The starting design is a 64-residue minibinder set against an N-acetyltransferase domain-containing protein from a Chloroflexota bacterium, with its strands, a helix and its loops meeting a surface made largely of target loops and helices.

Target sequence, possibly one domain of the protein: MPPPPSEPMLRGELVWLRPVEREDLAAAQEGRELAHLAGFKLPFSSVDQERFWQSLQSDAVHQFVFCRLGETAQLGGVGLRSIDRVNGSAEVSIAIGDPGAWGQGLGTDAMNVIVDFAFGELRLQRVWLRVFDYNPRARRSYEKAGFGLEATLRHDRFHRGRHHDSHLMAMVREDWERMDRRRSWDLGAS

Starting binder sequence: EKETEHYRKNFKTKEELDAYMAQIRELPETDEDIDKVYFEVKPLISKETGKIFYRLDLAIVFRN

The predicted pose of the binder on its target:
């Protein structure tokens, strides 16, 4: 793994984003007991990992891992998928599989970076996500990042023998433009 | 009824393990959903490098 850049292109206050590598997919399976929080239902075989890797090569997907500033060890993943350039929308996903990264604002910071990328670089109008009712930490992170609840999808997710609701949350460009925080691209200029 | 989640992480050095555990020990106070954390550490020898590493196993207990 090369050393972390001194001026990462995609950075927040606490983290930076780097493109996902194949080795990151294998390491993500080490925390598989927590994978359900990110929506994974089954363990990944080597075939499943290759299929997932190939899906990331689409122009409708931008997948990253995020790391603490100055480090290259992955804390989790963050990305955009189903990018619709005609309507200006994308789904965002984030997963923090390392408990050592919880409770420190790292997920919110990673989300701020990907949101700045989505609105500022891709010029989208809307970013949306689903969060499962059994994952309140992720929901609080999304609320802190400025996402608002739009709907509750009843019985949308089956997990550990029962159905759960999902919450559809979104941020539109006007919400992003009103935020009183520094943008990712302004943080590295000293 | 409390749920418990398990997590495993390996560390090349004791110093890295200790720094990580400092963050983990604070989770019940920094995360309102976490009741307590149990852990076990085993020093092991890597088959690939022949060097000692440290395996941490966590059990994270959530509040109702």
């Amino acid at each position: 793994m090369p050393p972390p850049p001194s001026e990462p292109m995609l950075r927040g206050e606490l983290v930076w984003l780097r493109p996902v590598e194949r080795e990151d997919l294998a390491a993500a399976q080490e925390g598989r007991e927590l994978a359900h929080l990110a929506g994974f239902k089954l363990p990944f075989s080597s075939v499943d990992q290759e299929r997932f890797w190939q899906s990331l090569q689409s122009d409708a997907v931008h997948q990253f891992v995020f790391c603490r500033l100055g480090e290259t060890a992955q804390l989790g993943g963050v990305g955009l998928r189903s990018i619709d350039r005609v309507n200006g929308s994308a789904e965002v996903s984030i997963a923090i599989g390392d408990p050592g990264a919880w409770g420190q604002g790292l997920g919110t910071d990673a989300m701020n970076v990907i949101v700045d990328f989505a609105f500022g670089e891709l010029r989208l109008q809307r970013v949306w996500l689903r969060v499962f009712d059994y994952n309140p930490r992720a929901r609080r992170s999304y609320e802190k990042a400025g996402f608002g609840l739009e709907a509750t999808l009843r019985h949308d997710r089956f997990h550990r023998g029962r159905h759960h609701d999902s919450h559809l949350m979104a941020m539109v460009r006007e919400d992003w433009e009103r935020m009183d925080r520094r943008r990712s691209w302004d943080l590295g200029a000293s | 009824e409390k749920e418990t989640e398990h997590y495993r992480k390996n560390f090349k050095t004791k110093e890295e393990l200790d720094a990580y555990m400092a963050q983990i020990r604070e989770l019940p106070e920094t995360d309102e959903d976490i009741d307590k954390v149990y852990f076990e550490v085993k020093p092991l020898i890597s088959k690939e490098t022949g060097k000692i590493f440290y395996r941490l196993d966590l059990a994270i207990v959530f509040r109702n």

Most contacts gather on target Asp98, Pro99, Gly100 and Trp102. Binder Lys9 and Tyr20 make polar contacts with the aspartate, while Tyr7, Ile24, Leu27, Ile34, Leu58, Ile60 and Phe62 lie against this stretch. On one flank, binder Glu3 and Glu5 pair with target Arg160; on another, the binder's acidic loop of Asp31, Glu32 and Asp33 faces target Arg137 and Arg140.

Every structure and binding outcome here is computed rather than measured. Each design is compared with the parent sequence, meaning the best one so far.

The first mutation, Ile24Trp, replaces a binder helix residue that rests on target Pro99 and Gly100. It is disfavored by the calculation. No reliable pose emerges, so there are no new contacts to inspect. One inference is that a broad, rigid ring fits poorly where an aliphatic side chain lay close to the target's main chain.

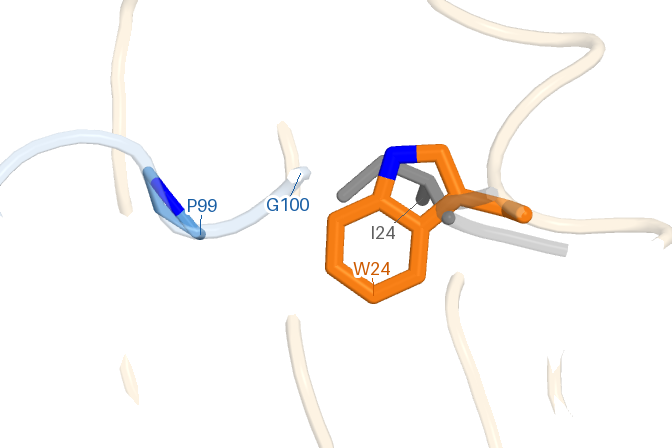
Ile24Trp beside target Pro99 and Gly100, with the old side chain in gray, the new one in orange and target residues in blue. In every panel, a dashed line is a polar contact in that particular model; the text follows the consensus of the predictions, so the two can differ.

Glu32Pro changes a binder loop residue that forms a salt bridge with target Arg140. Predicted binding stays about level, and the parent sequence is kept. The proline only grazes Arg140, but binder Asp31 picks up a salt bridge to it, which may compensate. Contacts also rearrange around binder Glu5 and Tyr7.

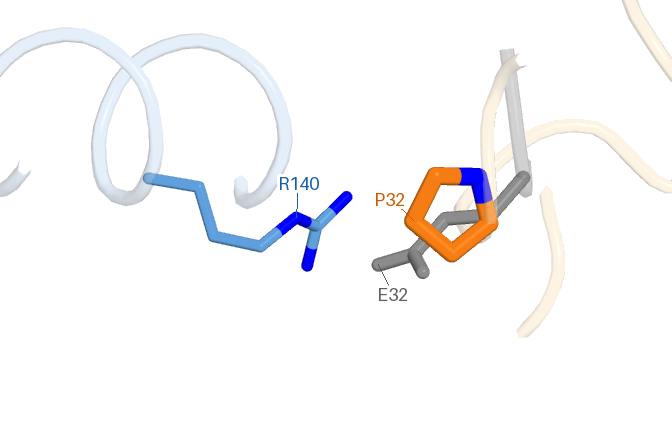
Glu32Pro shown with target Arg140.

In the binder's first strand, Lys9Tyr replaces the lysine that pairs with target Asp98. This is predicted to diminish binding, and the complex cannot be modelled with confidence. Tyrosine can donate a hydrogen bond but has no positive charge, so loss of the charge pair is the likely cause.

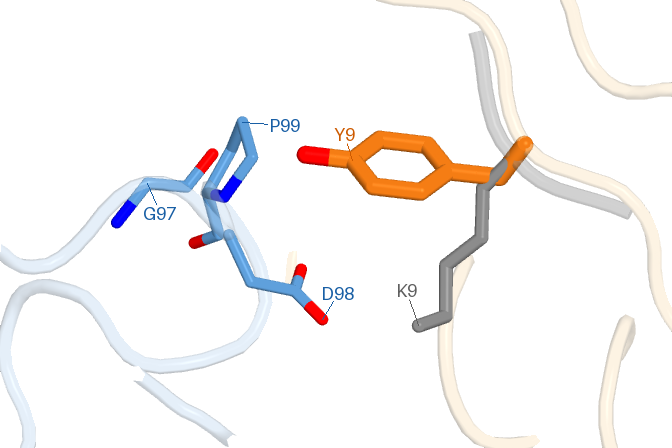
Lys9Tyr laid onto the parent's pose, near target Gly97, Asp98 and Pro99.

On the same strand, Glu5Tyr alters a residue that touches target Leu34, hydrogen-bonds to His36 and forms a salt bridge with Arg160. The calculation strongly favors this design, which becomes the parent sequence. The pose shifts: Tyr5 lies against target Glu33, Leu34, Pro99 and Trp102 and hydrogen-bonds to the backbone of Gly97. Binder Tyr7 gains contact with Gly97, while binder Leu27 leaves Pro99 and Trp102. A ring that covers nonpolar surface and also anchors to the backbone probably offers more than the glutamate's polar contacts, for which water competes.

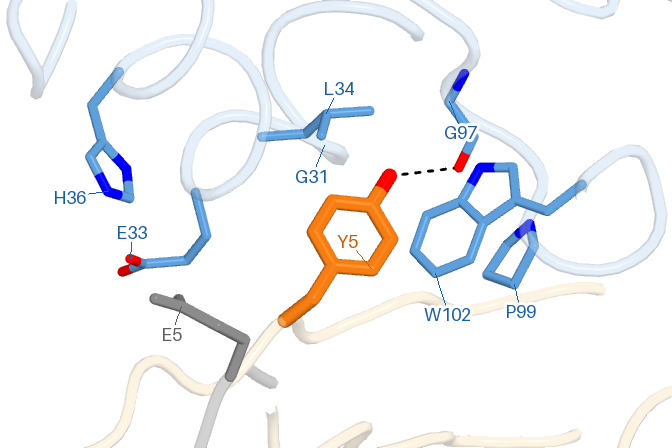
Glu5Tyr among target Gly31, Glu33, Leu34, His36, Gly97, Pro99 and Trp102.

With Tyr5 in place, Tyr7Trp enlarges a binder ring that lies along target Gly97, Asp98 and Pro99 and hydrogen-bonds to Asp98. The calculation has no clear preference, so Tyr7 stays. Tryptophan covers the same stretch and reaches target Gly31, but lacks the hydrogen bond. Having an aromatic face here seems to matter more than its exact size.

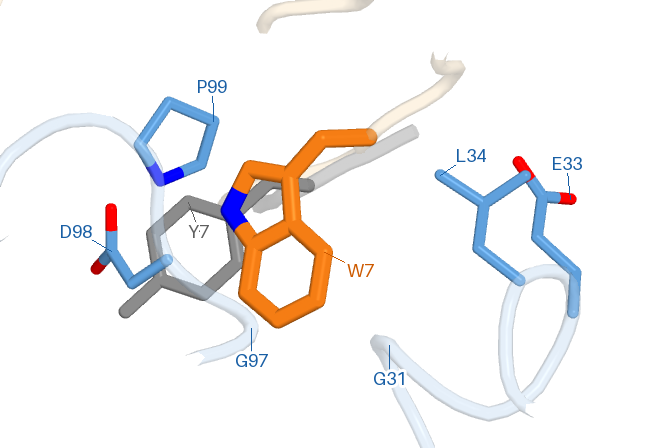
Tyr7Trp with target Gly31, Glu33, Leu34 and Gly97 through Pro99.

Glu1Val changes the binder's N-terminal residue, which has no steady contact with the target. Predicted binding is essentially unchanged, and the mutation is not carried forward. Valine does meet target Arg162, but chain ends are often mobile, and a contact made by one may be worth little.

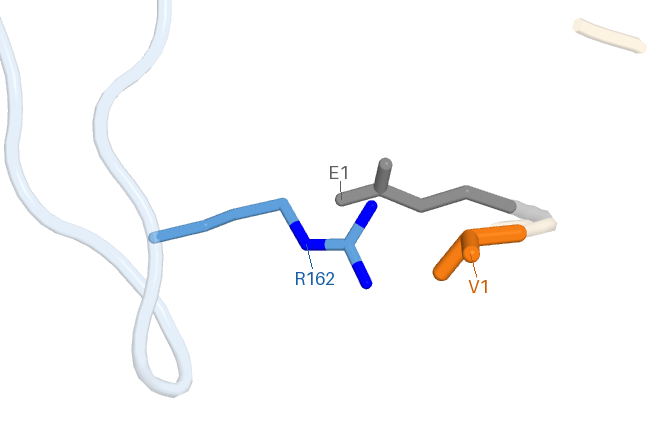
Glu1Val near target Arg162, with the parent binder laid onto the new pose.

Lys9Tyr is next made in the parent sequence that carries Tyr5, where the lysine still forms its salt bridge with target Asp98. Here it is strongly disfavored by the calculation, again without a dependable pose. A penalty in both backgrounds supports the inference that this aspartate needs a positively charged partner.

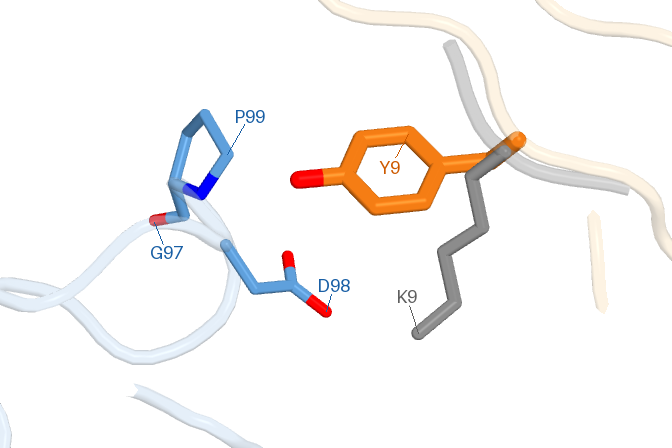
Lys9Tyr placed on the pose of the Tyr5 parent, beside target Gly97, Asp98 and Pro99.

Ile60Tyr falls in the binder's third strand, where isoleucine sits against target Pro99 and Trp102. The mutation is predicted to diminish binding sharply. The binder cannot be placed with confidence, so any explanation is tentative: tyrosine may be too long for the space, and it brings a hydroxyl to a nonpolar contact.

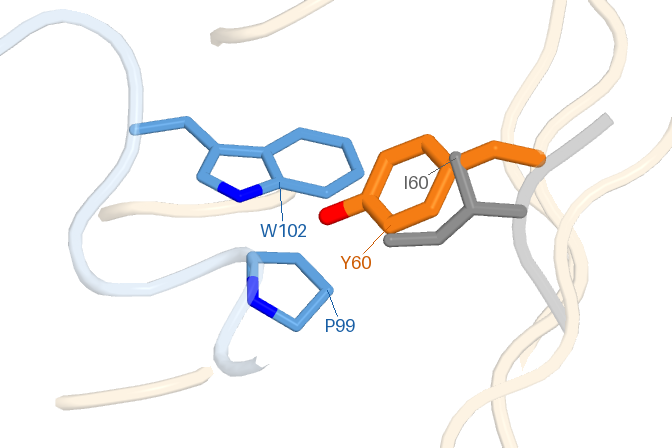
Ile60Tyr next to target Pro99 and Trp102.

Tyr5Ser exchanges the binder ring that contacts target Glu33, Leu34, Pro99 and Trp102, and hydrogen-bonds to Gly97, for a short side chain that also has a hydroxyl. The calculation disfavors it by a wide margin. Serine only brushes target His36 and Leu37, and a new backbone hydrogen bond from binder Thr4 to target Arg160 does not make up the difference. A hydroxyl apparently achieves little without the ring that fills the space and carries it to Gly97.

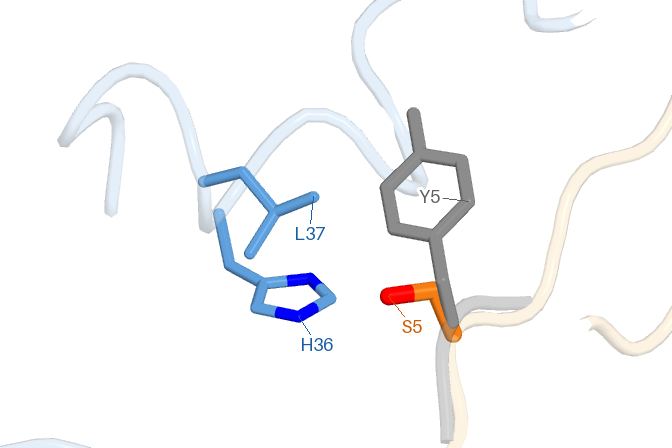
Tyr5Ser near target His36 and Leu37, with the parent binder laid onto the new pose.

Glu32Gln keeps the shape of the binder glutamate paired with target Arg140 but removes its charge. The result is neutral in the calculation, and the parent sequence stands. Glutamine makes only glancing contact with the arginine. Since proline is tolerated too, this salt bridge probably contributes little.

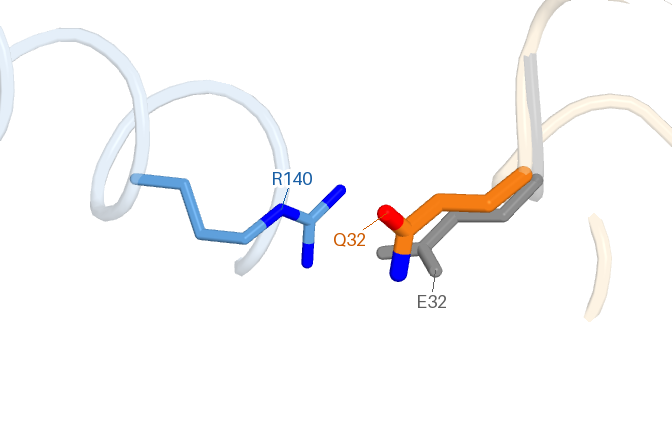
Glu32Gln shown with target Arg140.

Tyr7Phe removes the hydroxyl that bonds to target Asp98 from the binder ring lying over Gly97, Asp98 and Pro99. It is neither favored nor disfavored to any clear degree, and tyrosine is retained. Phenylalanine covers the same residues. Together with the tryptophan result, this suggests that the hydrogen bond is dispensable as long as a ring remains.

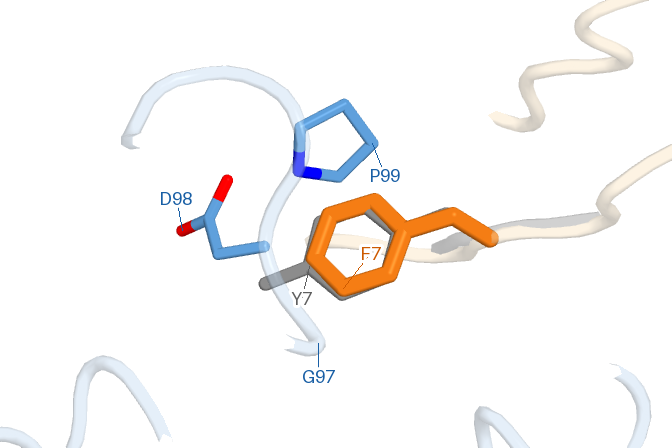
Tyr7Phe alongside target Gly97, Asp98 and Pro99.

In the binder's acidic loop, Asp33Phe replaces a residue that touches target Arg137 and forms a salt bridge with Arg140. It is predicted to boost binding and joins Tyr5 in the parent sequence. The ring settles against target Pro136, Arg137 and Arg140, and binder Asp31 gains contact with Arg137. Arginine offers a hydrocarbon stem and a flat guanidinium group as well as a charge, which may be why an aromatic ring suits this helix.

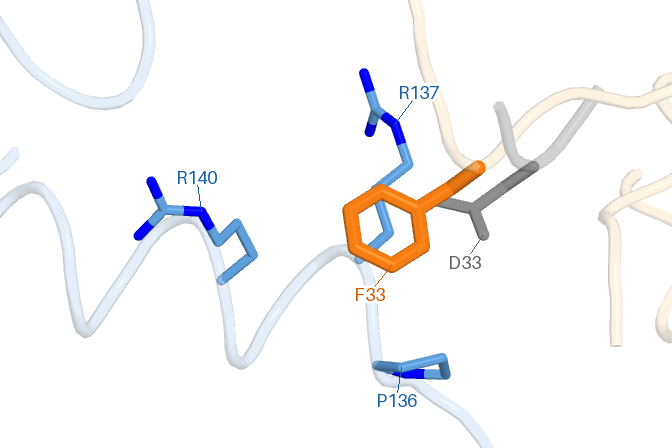
Asp33Phe facing target Pro136, Arg137 and Arg140.

Tyr20Ile changes a binder helix residue that rests on target Asp98 and Gly100, hydrogen-bonding to the aspartate and to the glycine's backbone. This design is heavily disfavored by the calculation. Isoleucine scarcely reaches Gly100, and binder Gln23 trades its contacts there for a hydrogen bond to target Gln104. Binder Ile24 gains contact with Gly100 and binder Leu27 with target Trp102, but these seemingly cannot replace tyrosine's reach and polar tip.

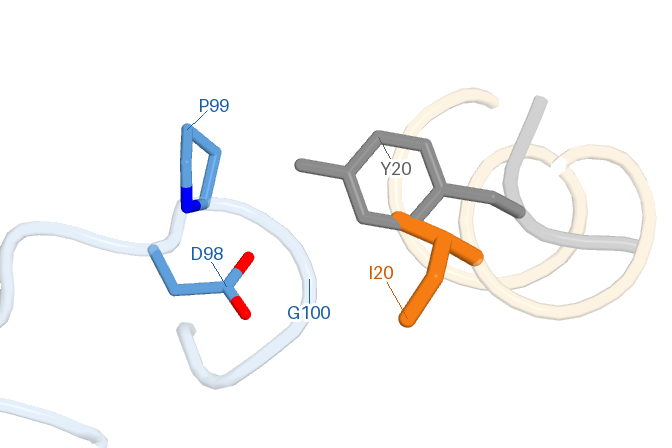
Tyr20Ile beside target Asp98, Pro99 and Gly100.

Asp35Glu lengthens a side chain in the binder's second strand that has no consistent contact with the target. The calculation favors it, and the parent sequence now carries Tyr5, Phe33 and Glu35. The glutamate makes no steady contact either, so the contacts do not explain the gain.

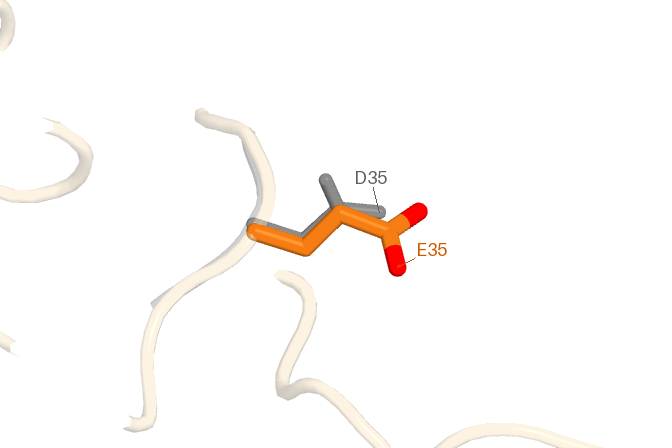
Asp35Glu, with no target residue close enough to be drawn.

Ile24His puts an imidazole at the binder helix position that now touches just target Pro99. Binding is predicted to diminish greatly, and no trustworthy pose is found. Histidine is much smaller than tryptophan, so bulk alone is unlikely to explain both results. The site more plausibly prefers an aliphatic side chain to a flat ring bearing polar nitrogen.

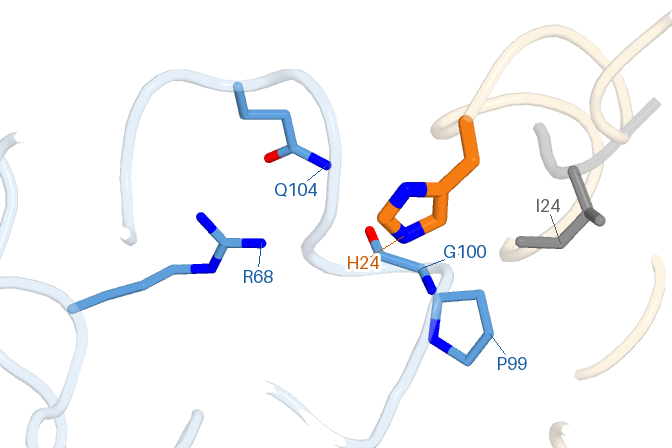
Ile24His laid onto the parent's pose, with target Arg68, Pro99, Gly100 and Gln104.

Phe33Ile substitutes a branched side chain for the binder ring spanning target Pro136, Arg137 and Arg140. The calculation strongly disfavors the change. Isoleucine keeps Pro136 and Arg137 but misses Arg140. Elsewhere, binder Phe62 loses contact with Arg137 and binder Gln23 no longer lies against target Gly100, although binder Leu58 gains target Pro99. Hydrophobicity alone appears insufficient here; the ring's length and flat face probably matter.

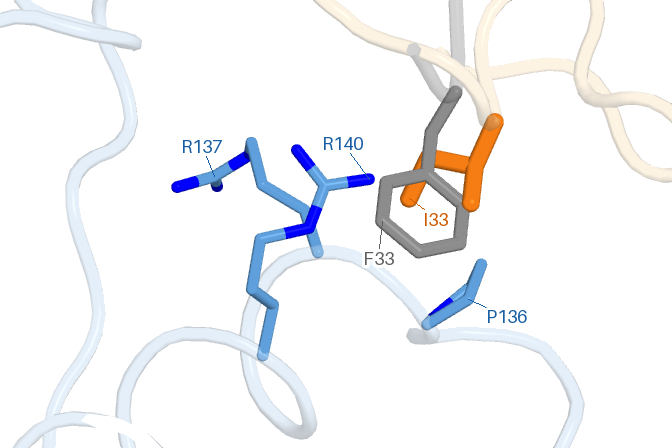
Phe33Ile facing target Pro136, Arg137 and Arg140.

Ile34Leu moves the branch point of a binder loop residue in contact with target Trp102. It is predicted to diminish binding. Leucine still touches Trp102, and binder Leu58 gains contact with target Pro99, so the contacts offer no clear reason. Isoleucine's branching near the backbone may help hold the loop's shape.

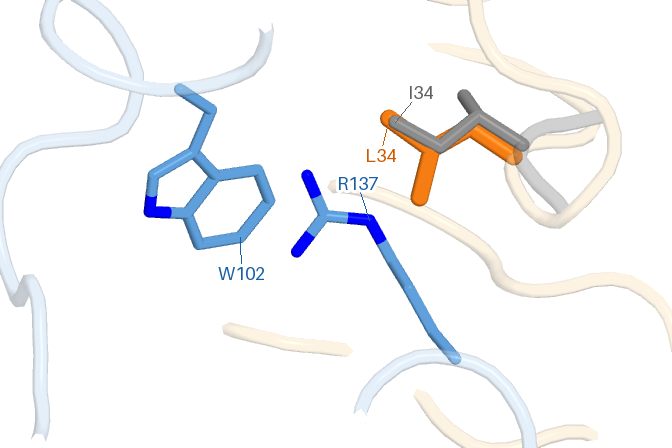
Ile34Leu with target Trp102 and Arg137.

Tyr5Phe takes the hydroxyl off the binder residue that, in this parent sequence, lies against target Pro99 and Trp102 and hydrogen-bonds to the Gly97 backbone. It is disfavored by the calculation, though less than serine was. Phenylalanine contacts target Glu33, Leu34, Pro99 and Trp102 but cannot make the hydrogen bond. The variants at this position suggest that the ring supplies much of the benefit and a well-placed hydroxyl adds to it.

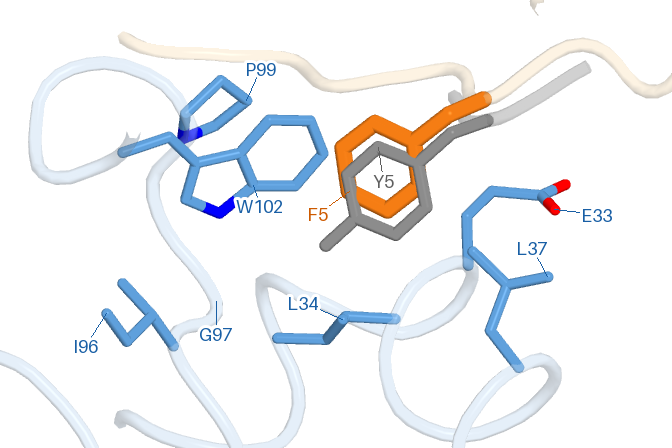
Tyr5Phe among target Glu33, Leu34, Leu37, Ile96, Gly97, Pro99 and Trp102.

The best design overall is Glu5Tyr/Asp33Phe/Asp35Glu. The calculation favors it strongly over the starting design, and its interface is predicted with confidence.

Final binder sequence: EKETYHYRKNFKTKEELDAYMAQIRELPETDEFIEKVYFEVKPLISKETGKIFYRLDLAIVFRN

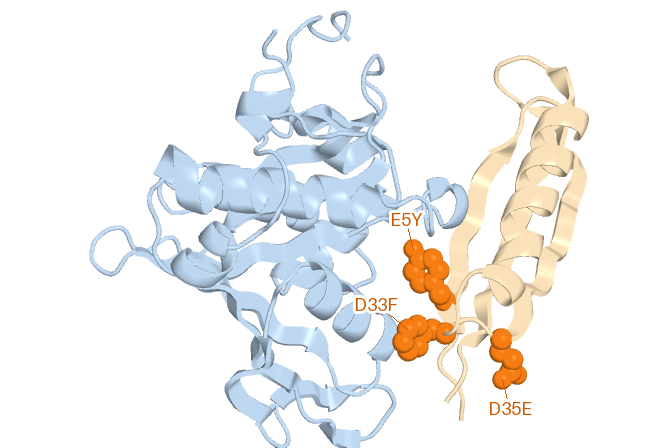
The whole final complex, with the target in pale blue, the binder in pale orange and the side chains that differ from the start as orange spheres.

Against this target, the predictions favor a binder that closely surrounds the stretch from Gly97 to Trp102. Binder position 5 does best with tyrosine, whose ring covers target Pro99 and Trp102 while its hydroxyl reaches the Gly97 backbone. Binder Lys9 supplies a positive charge for target Asp98, and binder Tyr20 links that aspartate to Gly100. Isoleucine is preferred to the alternatives tried at binder positions 24, 34 and 60, around target Pro99 and Trp102. At the target helix bearing Pro136, Arg137 and Arg140, the predictions favor an aromatic ring at binder position 33 over an acid or a branched aliphatic group. They also prefer glutamate at binder position 35, for no reason visible in the contacts.

There is room for variation at binder positions 1 and 32, and among aromatic residues at 7. The predictions argue against rings at 24 or 60, leucine at 34, trading Lys9 for tyrosine, and giving up the ring at 5, 20 or 33. They also treat similar-looking polar contacts differently: the salt bridge of binder Glu32 and the hydroxyl of Tyr7 appear expendable, whereas the salt bridge of Lys9 and the hydroxyl of Tyr5 appear worth keeping.